Student: Here is the target, a bacterial DUF4160 domain-containing protein: MPTVLRKNGFRFHFYFADEFEPPHIHVEKGGNGCKFWLQPIGLSRNEGFKQHELNKIYHIIEENHGQLLAAWRTRFGHL

And here is the starting antibody Fv: VH: QVQLQQSGPELVRPGASVKMSCKASGYTFTDYAMHWVKQRPGQALEWIGMIVPDSGGTTLNQKFRGKATLNVDKSSNTAYMQLSSLTSEDSAVYYCARADDALDYWGQGTTLTVSS VL: DIQMTQSPASLSASVGETVTITCRASENILDALTWYQQKQGKSPQLLVYNTDKLFEGVPSRFSGSGSGTQFSLKINSLQPEDFGGYFCQHDYVKPFTFGGGTKLEVK

Here is the predicted structure of the unmutated complex.
């Protein structure tokens, strides 16, 4: 699966199993992972990130929201 | 240990249909998409399509619309592919493969021979 | 559909040599390029995903590189078990097409 965005060591990506879900993004760094919805932006699941890291991830998603939604549309064909 | 056990070889006549299976073990079946791939000698592998077991949702390569149908049985952790209106062009080895970041575990393949 | 052009179609090399296999995409696929190994009569095995990520248990003599439309798989210091088939696949957009393959044979 393509890396959609890489920022501050975070990798923003999709999974094949995301095909039929509402728009979201997976984020990984150093063995930790999380899932954020994109419409609206909100944490869905956290696996190991601390709150300050989740806050950083949230702000990166906010700043790149249009790019992340466009990547979703390109990969899955819907919003 | 992740394993994908496919059903045995099939010898069928043109015009028939066949249904092959892919039984998964060693992981949570509903957490990963299952892909199907066709392999013929002397040709590139072809992506047939995928199914997301949790929803039962499918997507197919346009080339295989009307040819392939994908299903799952979540209670038995088994994915199925049916091929219809068989011709000699359908003679191939067919693989199921689990999808994480890529197709990380493959079944052993099911050989289909379509013979008149 | 995105066409994947793989080269060479076949390659002869000796144990201990370094070889490189290439894949070219007809369109930008970012880093969505995966390499598989397939030995004669066996199922494919994942080697490298996302261009340069080694799958668990894959020897470090395998490395992937590239971006956009040009990608390479390099095998340093070939071992006897490395001879066989290699092919790439993209997973940027559907359908997820494969390269035509490379047969790596012992010289």

How does it sit?

Tutor: Every structure and outcome here is a model's prediction, untested by experiment. Numbering is sequential along each chain; I label antibody residues heavy or light, and unlabelled ones are the target's. Phe16 lies among heavy Ala33, His35, Met50 and Ala99 and light Asp91 and Phe96. The target's N-terminus, Met1 to Thr3, meets the light chain's loops and heavy CDR-H3, while light Lys94 forms a salt bridge with Glu19.

Student: The first trial puts asparagine in place of heavy Ala99, glutamate in place of heavy Asp101 and leucine in place of light Phe96. What happens?

Tutor: Heavy Ala99 touches Phe16, heavy Asp101 bonds to Met1 backbone to backbone, and light Phe96 contacts Phe16 and Arg75. The variant is less likely to bind, by the model. Heavy Glu101 gains a salt bridge with Arg11 but approaches the like-charged Glu28, and light Asn50 loses its hydrogen bond to Arg11. That may be a poor trade, though the other mutations could also be responsible.

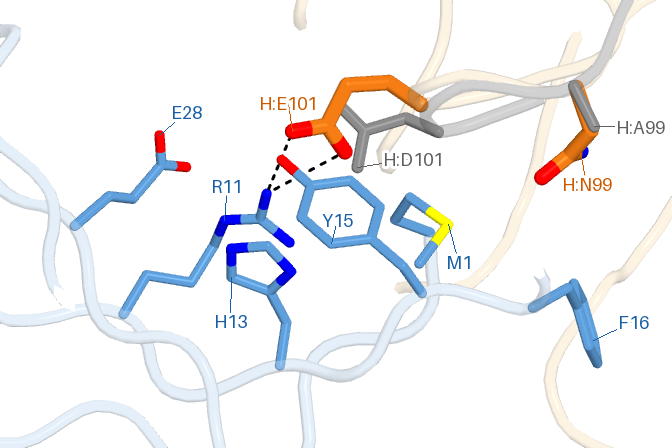
Heavy Glu101 and Asn99 near Met1, Arg11, Phe16 and Glu28, with old side chains gray, new ones orange and target residues blue. Only one of the repeated predictions is pictured each time, with dashes for its possible hydrogen bonds; some don't hold up in repeat predictions, and the text doesn't count them.

Student: What about valine in place of heavy Ala33, which rests against Phe16?

Tutor: The model finds this more likely to bind, so it becomes the best design so far. Valine keeps Phe16 and also reaches Ala17; its extra methyl groups probably fill spare room on this hydrophobic patch.

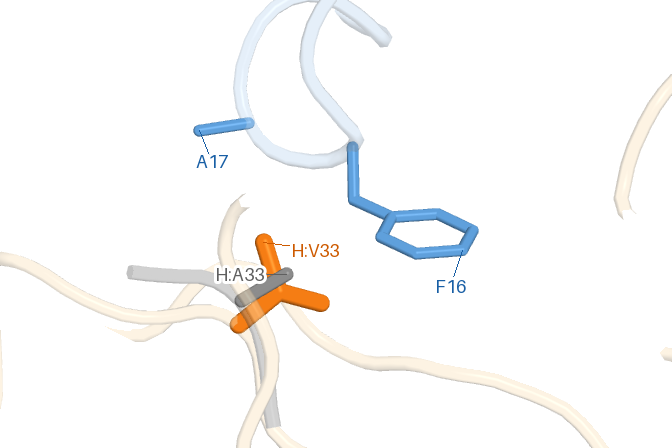
Valine in place of heavy Ala33, with Phe16 and Ala17.

Student: Building on that, how does serine do in place of both heavy Ala99 and heavy Asp101?

Tutor: The alanine contacts Phe16; the aspartate here hydrogen-bonds to Met1 and lies against it and Tyr15. Binding becomes more likely, by the model, and both serines stay. Heavy Ser99 still meets Phe16, heavy Ser101 retains Tyr15 and the backbone bond to Met1, and light Leu30 picks up Pro2. Shedding a partly buried charge may help, but neither mutation is tried alone.

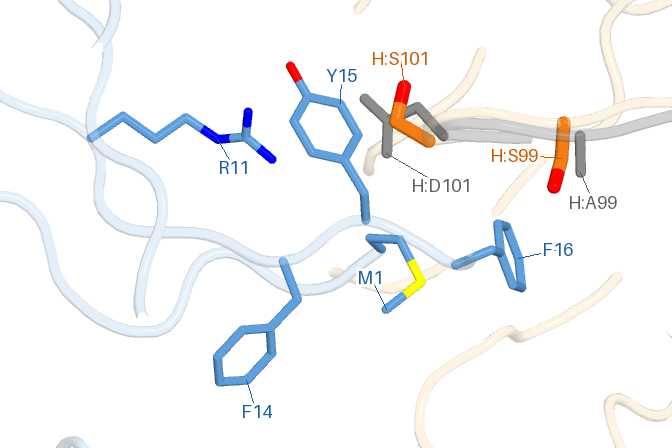
Serines at heavy 99 and 101, with Met1, Tyr15 and Phe16.

Student: Next is threonine in place of that heavy Ser101, with serine in place of light Asp31, which hydrogen-bonds to Thr3's backbone and side chain.

Tutor: This is far less likely to bind than the best design so far, and the model cannot place it reliably. Serine may be too short to hold Thr3, or threonine's branch may crowd the space near Met1 and Tyr15.

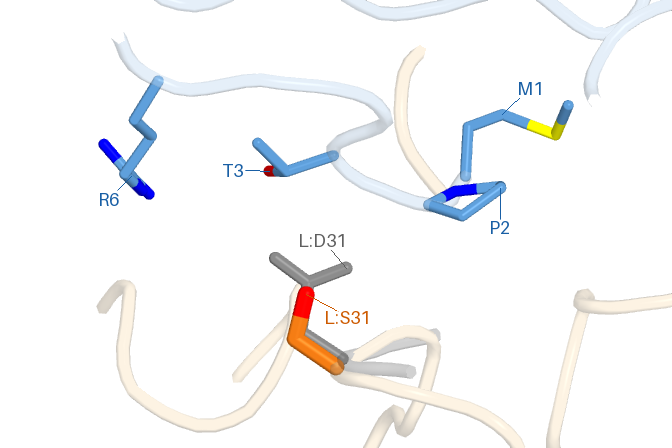
Serine in place of light Asp31, laid onto the earlier pose beside Pro2, Thr3 and Arg6.

Student: And valine in place of heavy Ser55, with leucine in place of light Phe96?

Tutor: The serine only grazes Phe20, while the phenylalanine meets Phe16 and Arg75. By the model, the pair is more likely to bind, and it carries forward. The valine stays peripheral. The leucine keeps Phe16 but leaves Arg75, which gains a hydrogen bond with light Asp91. A smaller side chain may let this region settle, though the valine could share the credit.

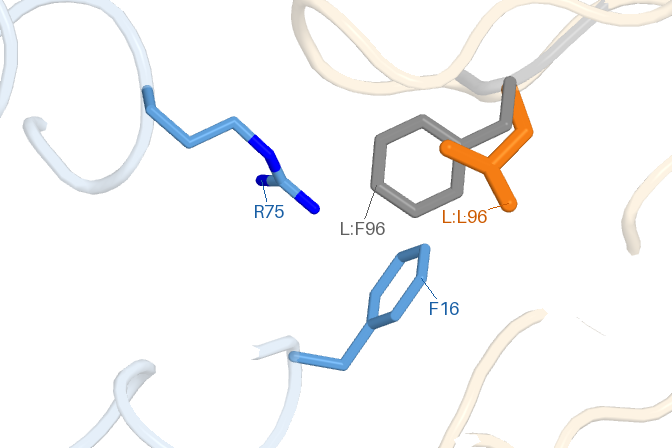
Leucine in place of light Phe96, with Phe16 and Arg75.

Student: Now the heavy chain takes serine in place of Thr58, serine in place of Asp100 and tyrosine in place of Ala102.

Tutor: Heavy Thr58 and Ala102 just brush Phe20 and Phe16, respectively. Heavy Asp100 lies on Tyr15 and shares a backbone hydrogen bond with Phe16. The result is more likely to bind in the model, making it the best design so far. Those contacts persist, and heavy Val52 now reaches Ala17. Removing a charge beside aromatic rings might help, but the contacts explain little.

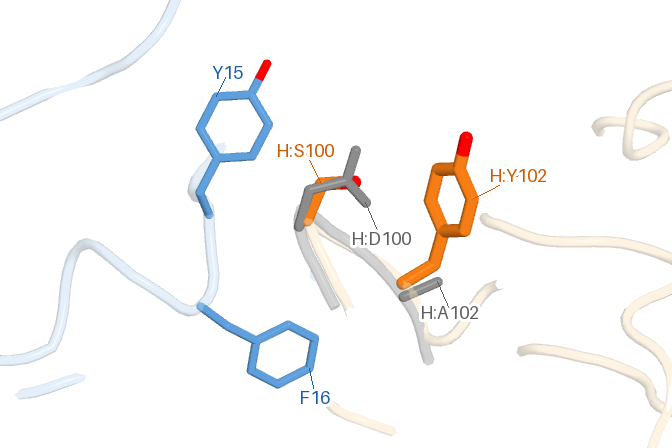
Heavy Ser100 and Tyr102, with Tyr15 and Phe16.

Student: What of proline in place of that heavy Val52, which touches Ala17 and Phe20, and phenylalanine in place of light Leu96, against Phe16?

Tutor: The model makes that much less likely to bind. Phenylalanine regains Arg75, while proline holds Phe20 but loses Ala17. Proline's constrained backbone may distort CDR-H2, although the returning ring could cost something too.

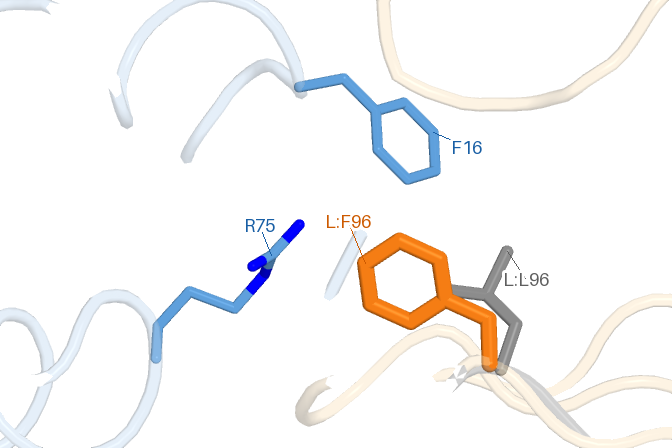
Phenylalanine in place of light Leu96, with Phe16 and Arg75.

Student: Suppose we have methionine in place of both heavy Val52, on Ala17 and Phe20, and light Ala32, on Pro2.

Tutor: Predicted binding is far less likely, and no dependable pose emerges. Both small residues already touch the target, so a long side chain at either site could push the partners apart.

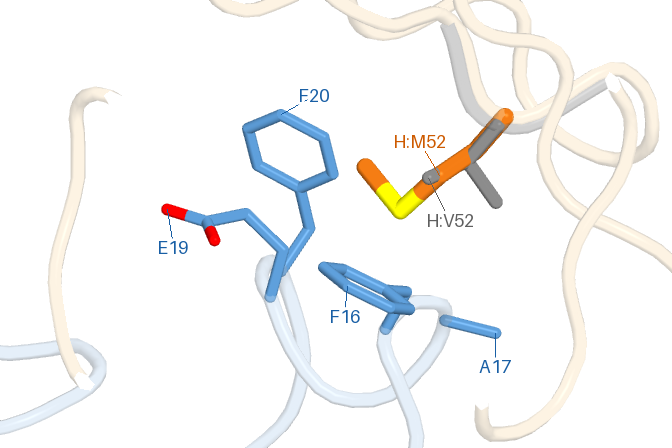
Methionine in place of heavy Val52, laid onto the earlier pose near Ala17 and Phe20.

Student: How about phenylalanine in place of heavy Ser99, beside Phe16, and alanine in place of heavy Ser100, which contacts Tyr15 and Phe16's backbone?

Tutor: Compared with the best design so far, it is much less likely to bind, by the model, and its placement is uncertain. Alanine could still make the backbone bond, so I suspect the new ring competes for Phe16's space.

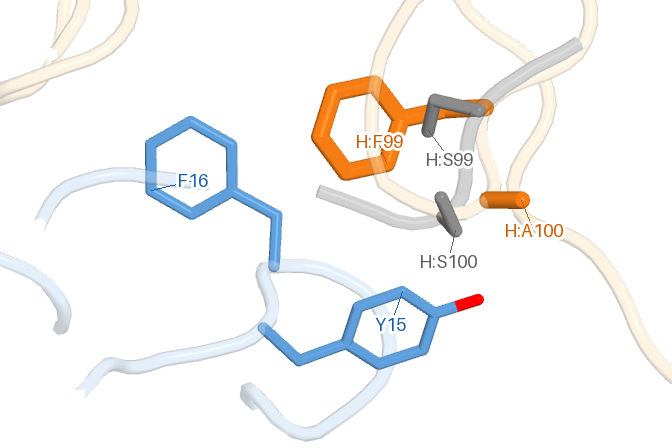
Heavy Phe99 and Ala100, with Tyr15 and Phe16.

Student: And valine alone in place of heavy Ser99, next to Phe16?

Tutor: That mutation leaves the design far less likely to bind, with no pose the model trusts. Alanine and serine both fit here, while asparagine, phenylalanine and valine all appear in poorer variants, which suggests a tight size limit.

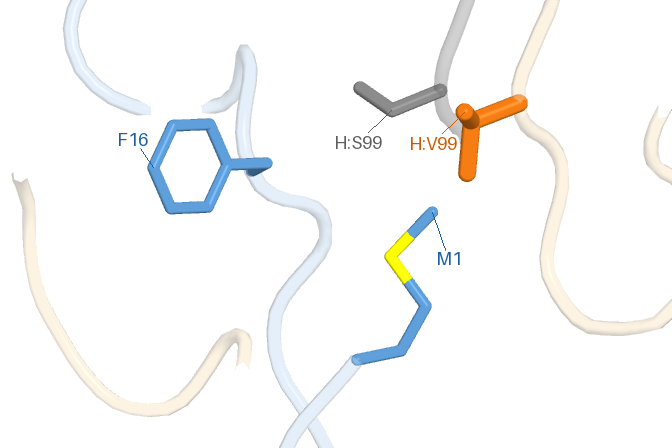
Valine in place of heavy Ser99, with Met1 and Phe16.

Student: What does glycine do in place of light Asp91?

Tutor: The aspartate hydrogen-bonds to Met1's backbone and nestles against Met1 and Phe16. Without it, the design is less likely to bind, by the model. Glycine manages a backbone bond to Met1 but loses the packing, presumably leaving a gap between these two target residues.

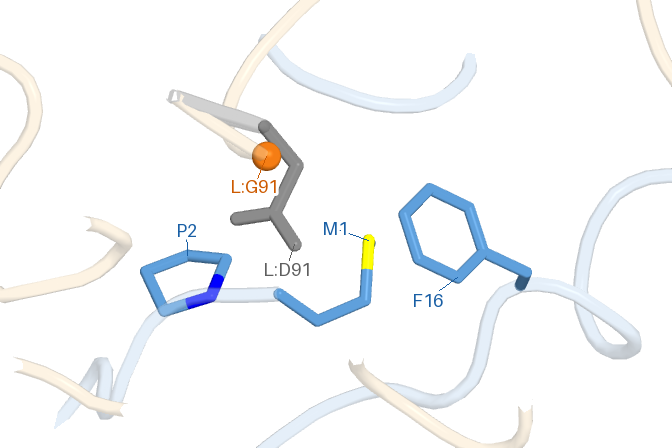
Glycine in place of light Asp91, with Met1, Pro2 and Phe16.

Student: Then take glutamate in place of light Asp91, valine in place of heavy Gly57 and phenylalanine in place of light Leu96.

Tutor: The aspartate holds Met1 and Phe16, the glycine skims Phe20, and the leucine touches Phe16. The model rates this combination far less likely to bind and finds no convincing arrangement. Two enlarged side chains may crowd Phe16, or valine may strain a loop suited to glycine.

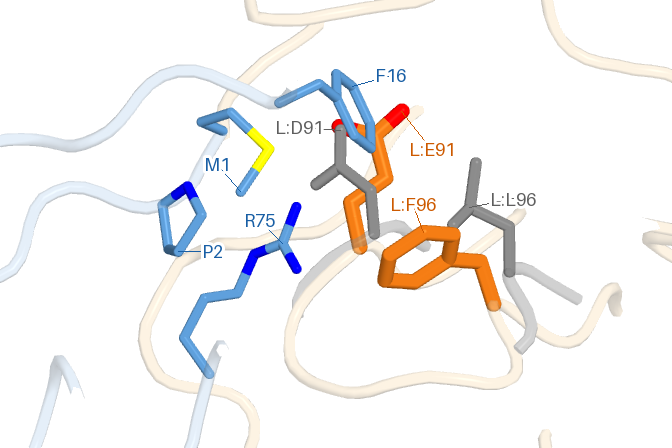
Light Glu91 and Phe96, with Met1, Phe16 and Arg75.

Student: What about asparagine in place of heavy Gly57, at the edge of Phe20, and leucine in place of light Asp31, which now bonds to both Thr3 and Arg6?

Tutor: Binding is much less likely, by the model. Asparagine gains packing on Phe20, but leucine merely leans on Arg6, giving up the salt bridge and the Thr3 hydrogen bonds. Light Asn50 shifts from Met1 to Thr3, and light Leu30 and Tyr92 release Pro2. Although light Asp52 takes over the bridge, the disturbed grip on the N-terminus is a plausible cause.

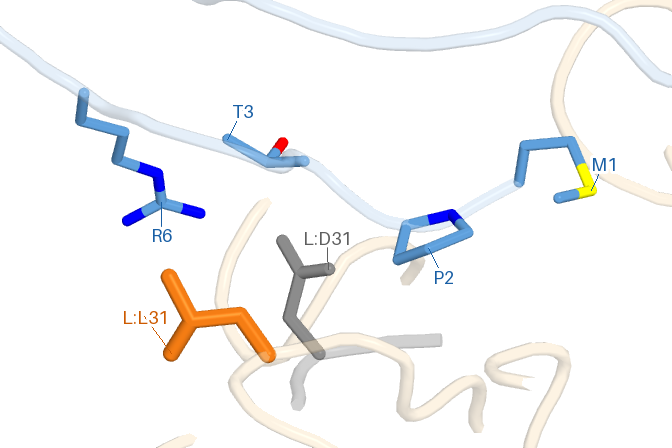
Leucine in place of light Asp31, with Pro2, Thr3 and Arg6.

Student: And tryptophan in place of both heavy Ser100 and light Asn50?

Tutor: The serine meets Tyr15 and Phe16; the asparagine hydrogen-bonds to Met1's backbone and Arg11. In the model, this variant is far less likely to bind. The bonds to Phe16 and Met1 survive, but the Arg11 bond becomes simple packing. Heavy Val52 also loses Ala17, and heavy Ser101 stops packing against Met1, so the bulky rings may be prying the interface open.

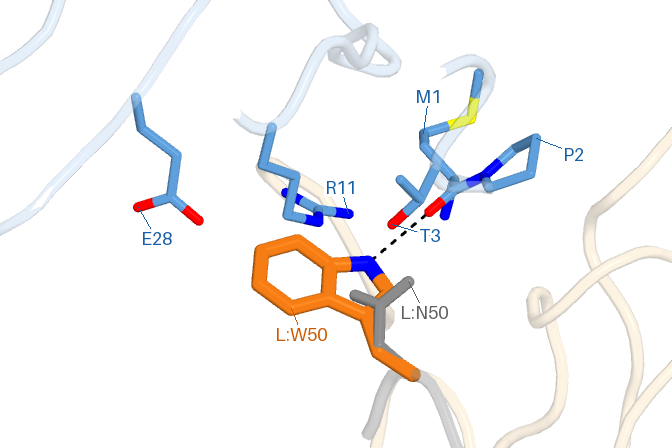
Tryptophan in place of light Asn50, with Met1, Arg11 and Glu28.

Student: What happens with aspartate in place of light Leu96, against Phe16?

Tutor: It is much less likely to bind, by the model. The pose moves, and the aspartate finds no lasting partner on the target. Burying a charge beside Phe16's ring is probably too costly.

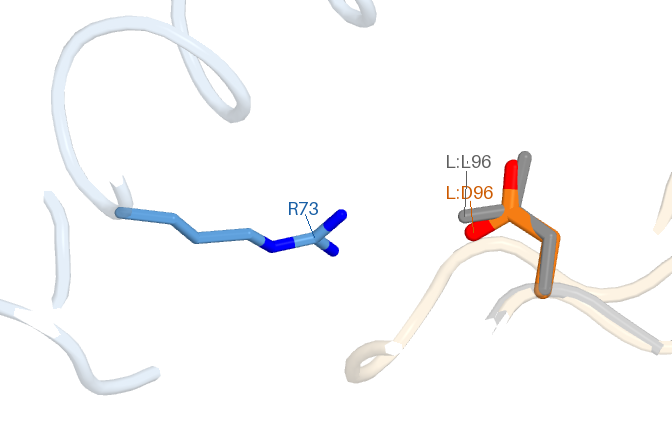
Aspartate in place of light Leu96, with the old binder laid onto the new pose and Arg73 drawn.

Student: Which design comes out best overall?

Tutor: The one from the sixth trial, carrying heavy Val33, Val55, Ser58, Ser99, Ser100, Ser101 and Tyr102 with light Leu96. Its predicted interface is confident, and by the model it is far more likely to bind than the start: VH: QVQLQQSGPELVRPGASVKMSCKASGYTFTDYVMHWVKQRPGQALEWIGMIVPDVGGSTLNQKFRGKATLNVDKSSNTAYMQLSSLTSEDSAVYYCARSSSYLDYWGQGTTLTVSS VL: DIQMTQSPASLSASVGETVTITCRASENILDALTWYQQKQGKSPQLLVYNTDKLFEGVPSRFSGSGSGTQFSLKINSLQPEDFGGYFCQHDYVKPLTFGGGTKLEVK

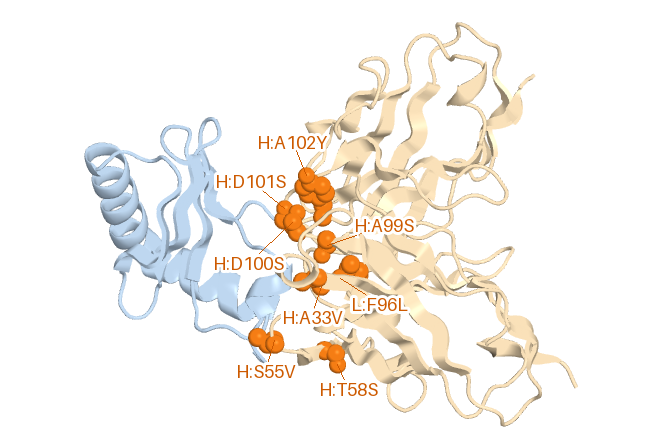
The final complex, with the target pale blue, the binder pale orange and side chains that differ from the start as orange spheres.

Student: So what does this target want from a binder?

Tutor: The predictions favor a snug, largely hydrophobic pocket for Phe16, including heavy Val33, His35 and Met50, light Leu96 and a very small residue at heavy 99. Heavy Val52 covers Ala17 and Phe20. Small, uncharged residues appear to suit heavy 100 and 101, whose backbones bond to Phe16 and Met1.

They also favor polar partners for the N-terminus: light Asp31 for Thr3 and Arg6, light Asn50 for Met1 and Arg11, and light Asp91 for Met1, with compact light Ala32 against Pro2. Light Lys94 pairs with Glu19 throughout the improving designs.

The clearest things to avoid, since each is tried alone, are valine at heavy 99, aspartate at light 96 and removing the side chain of light Asp91. More tentatively, the predictions argue against bulk at heavy 52 or 100 and light 32 or 50, and against replacing light Asp31 or heavy Gly57.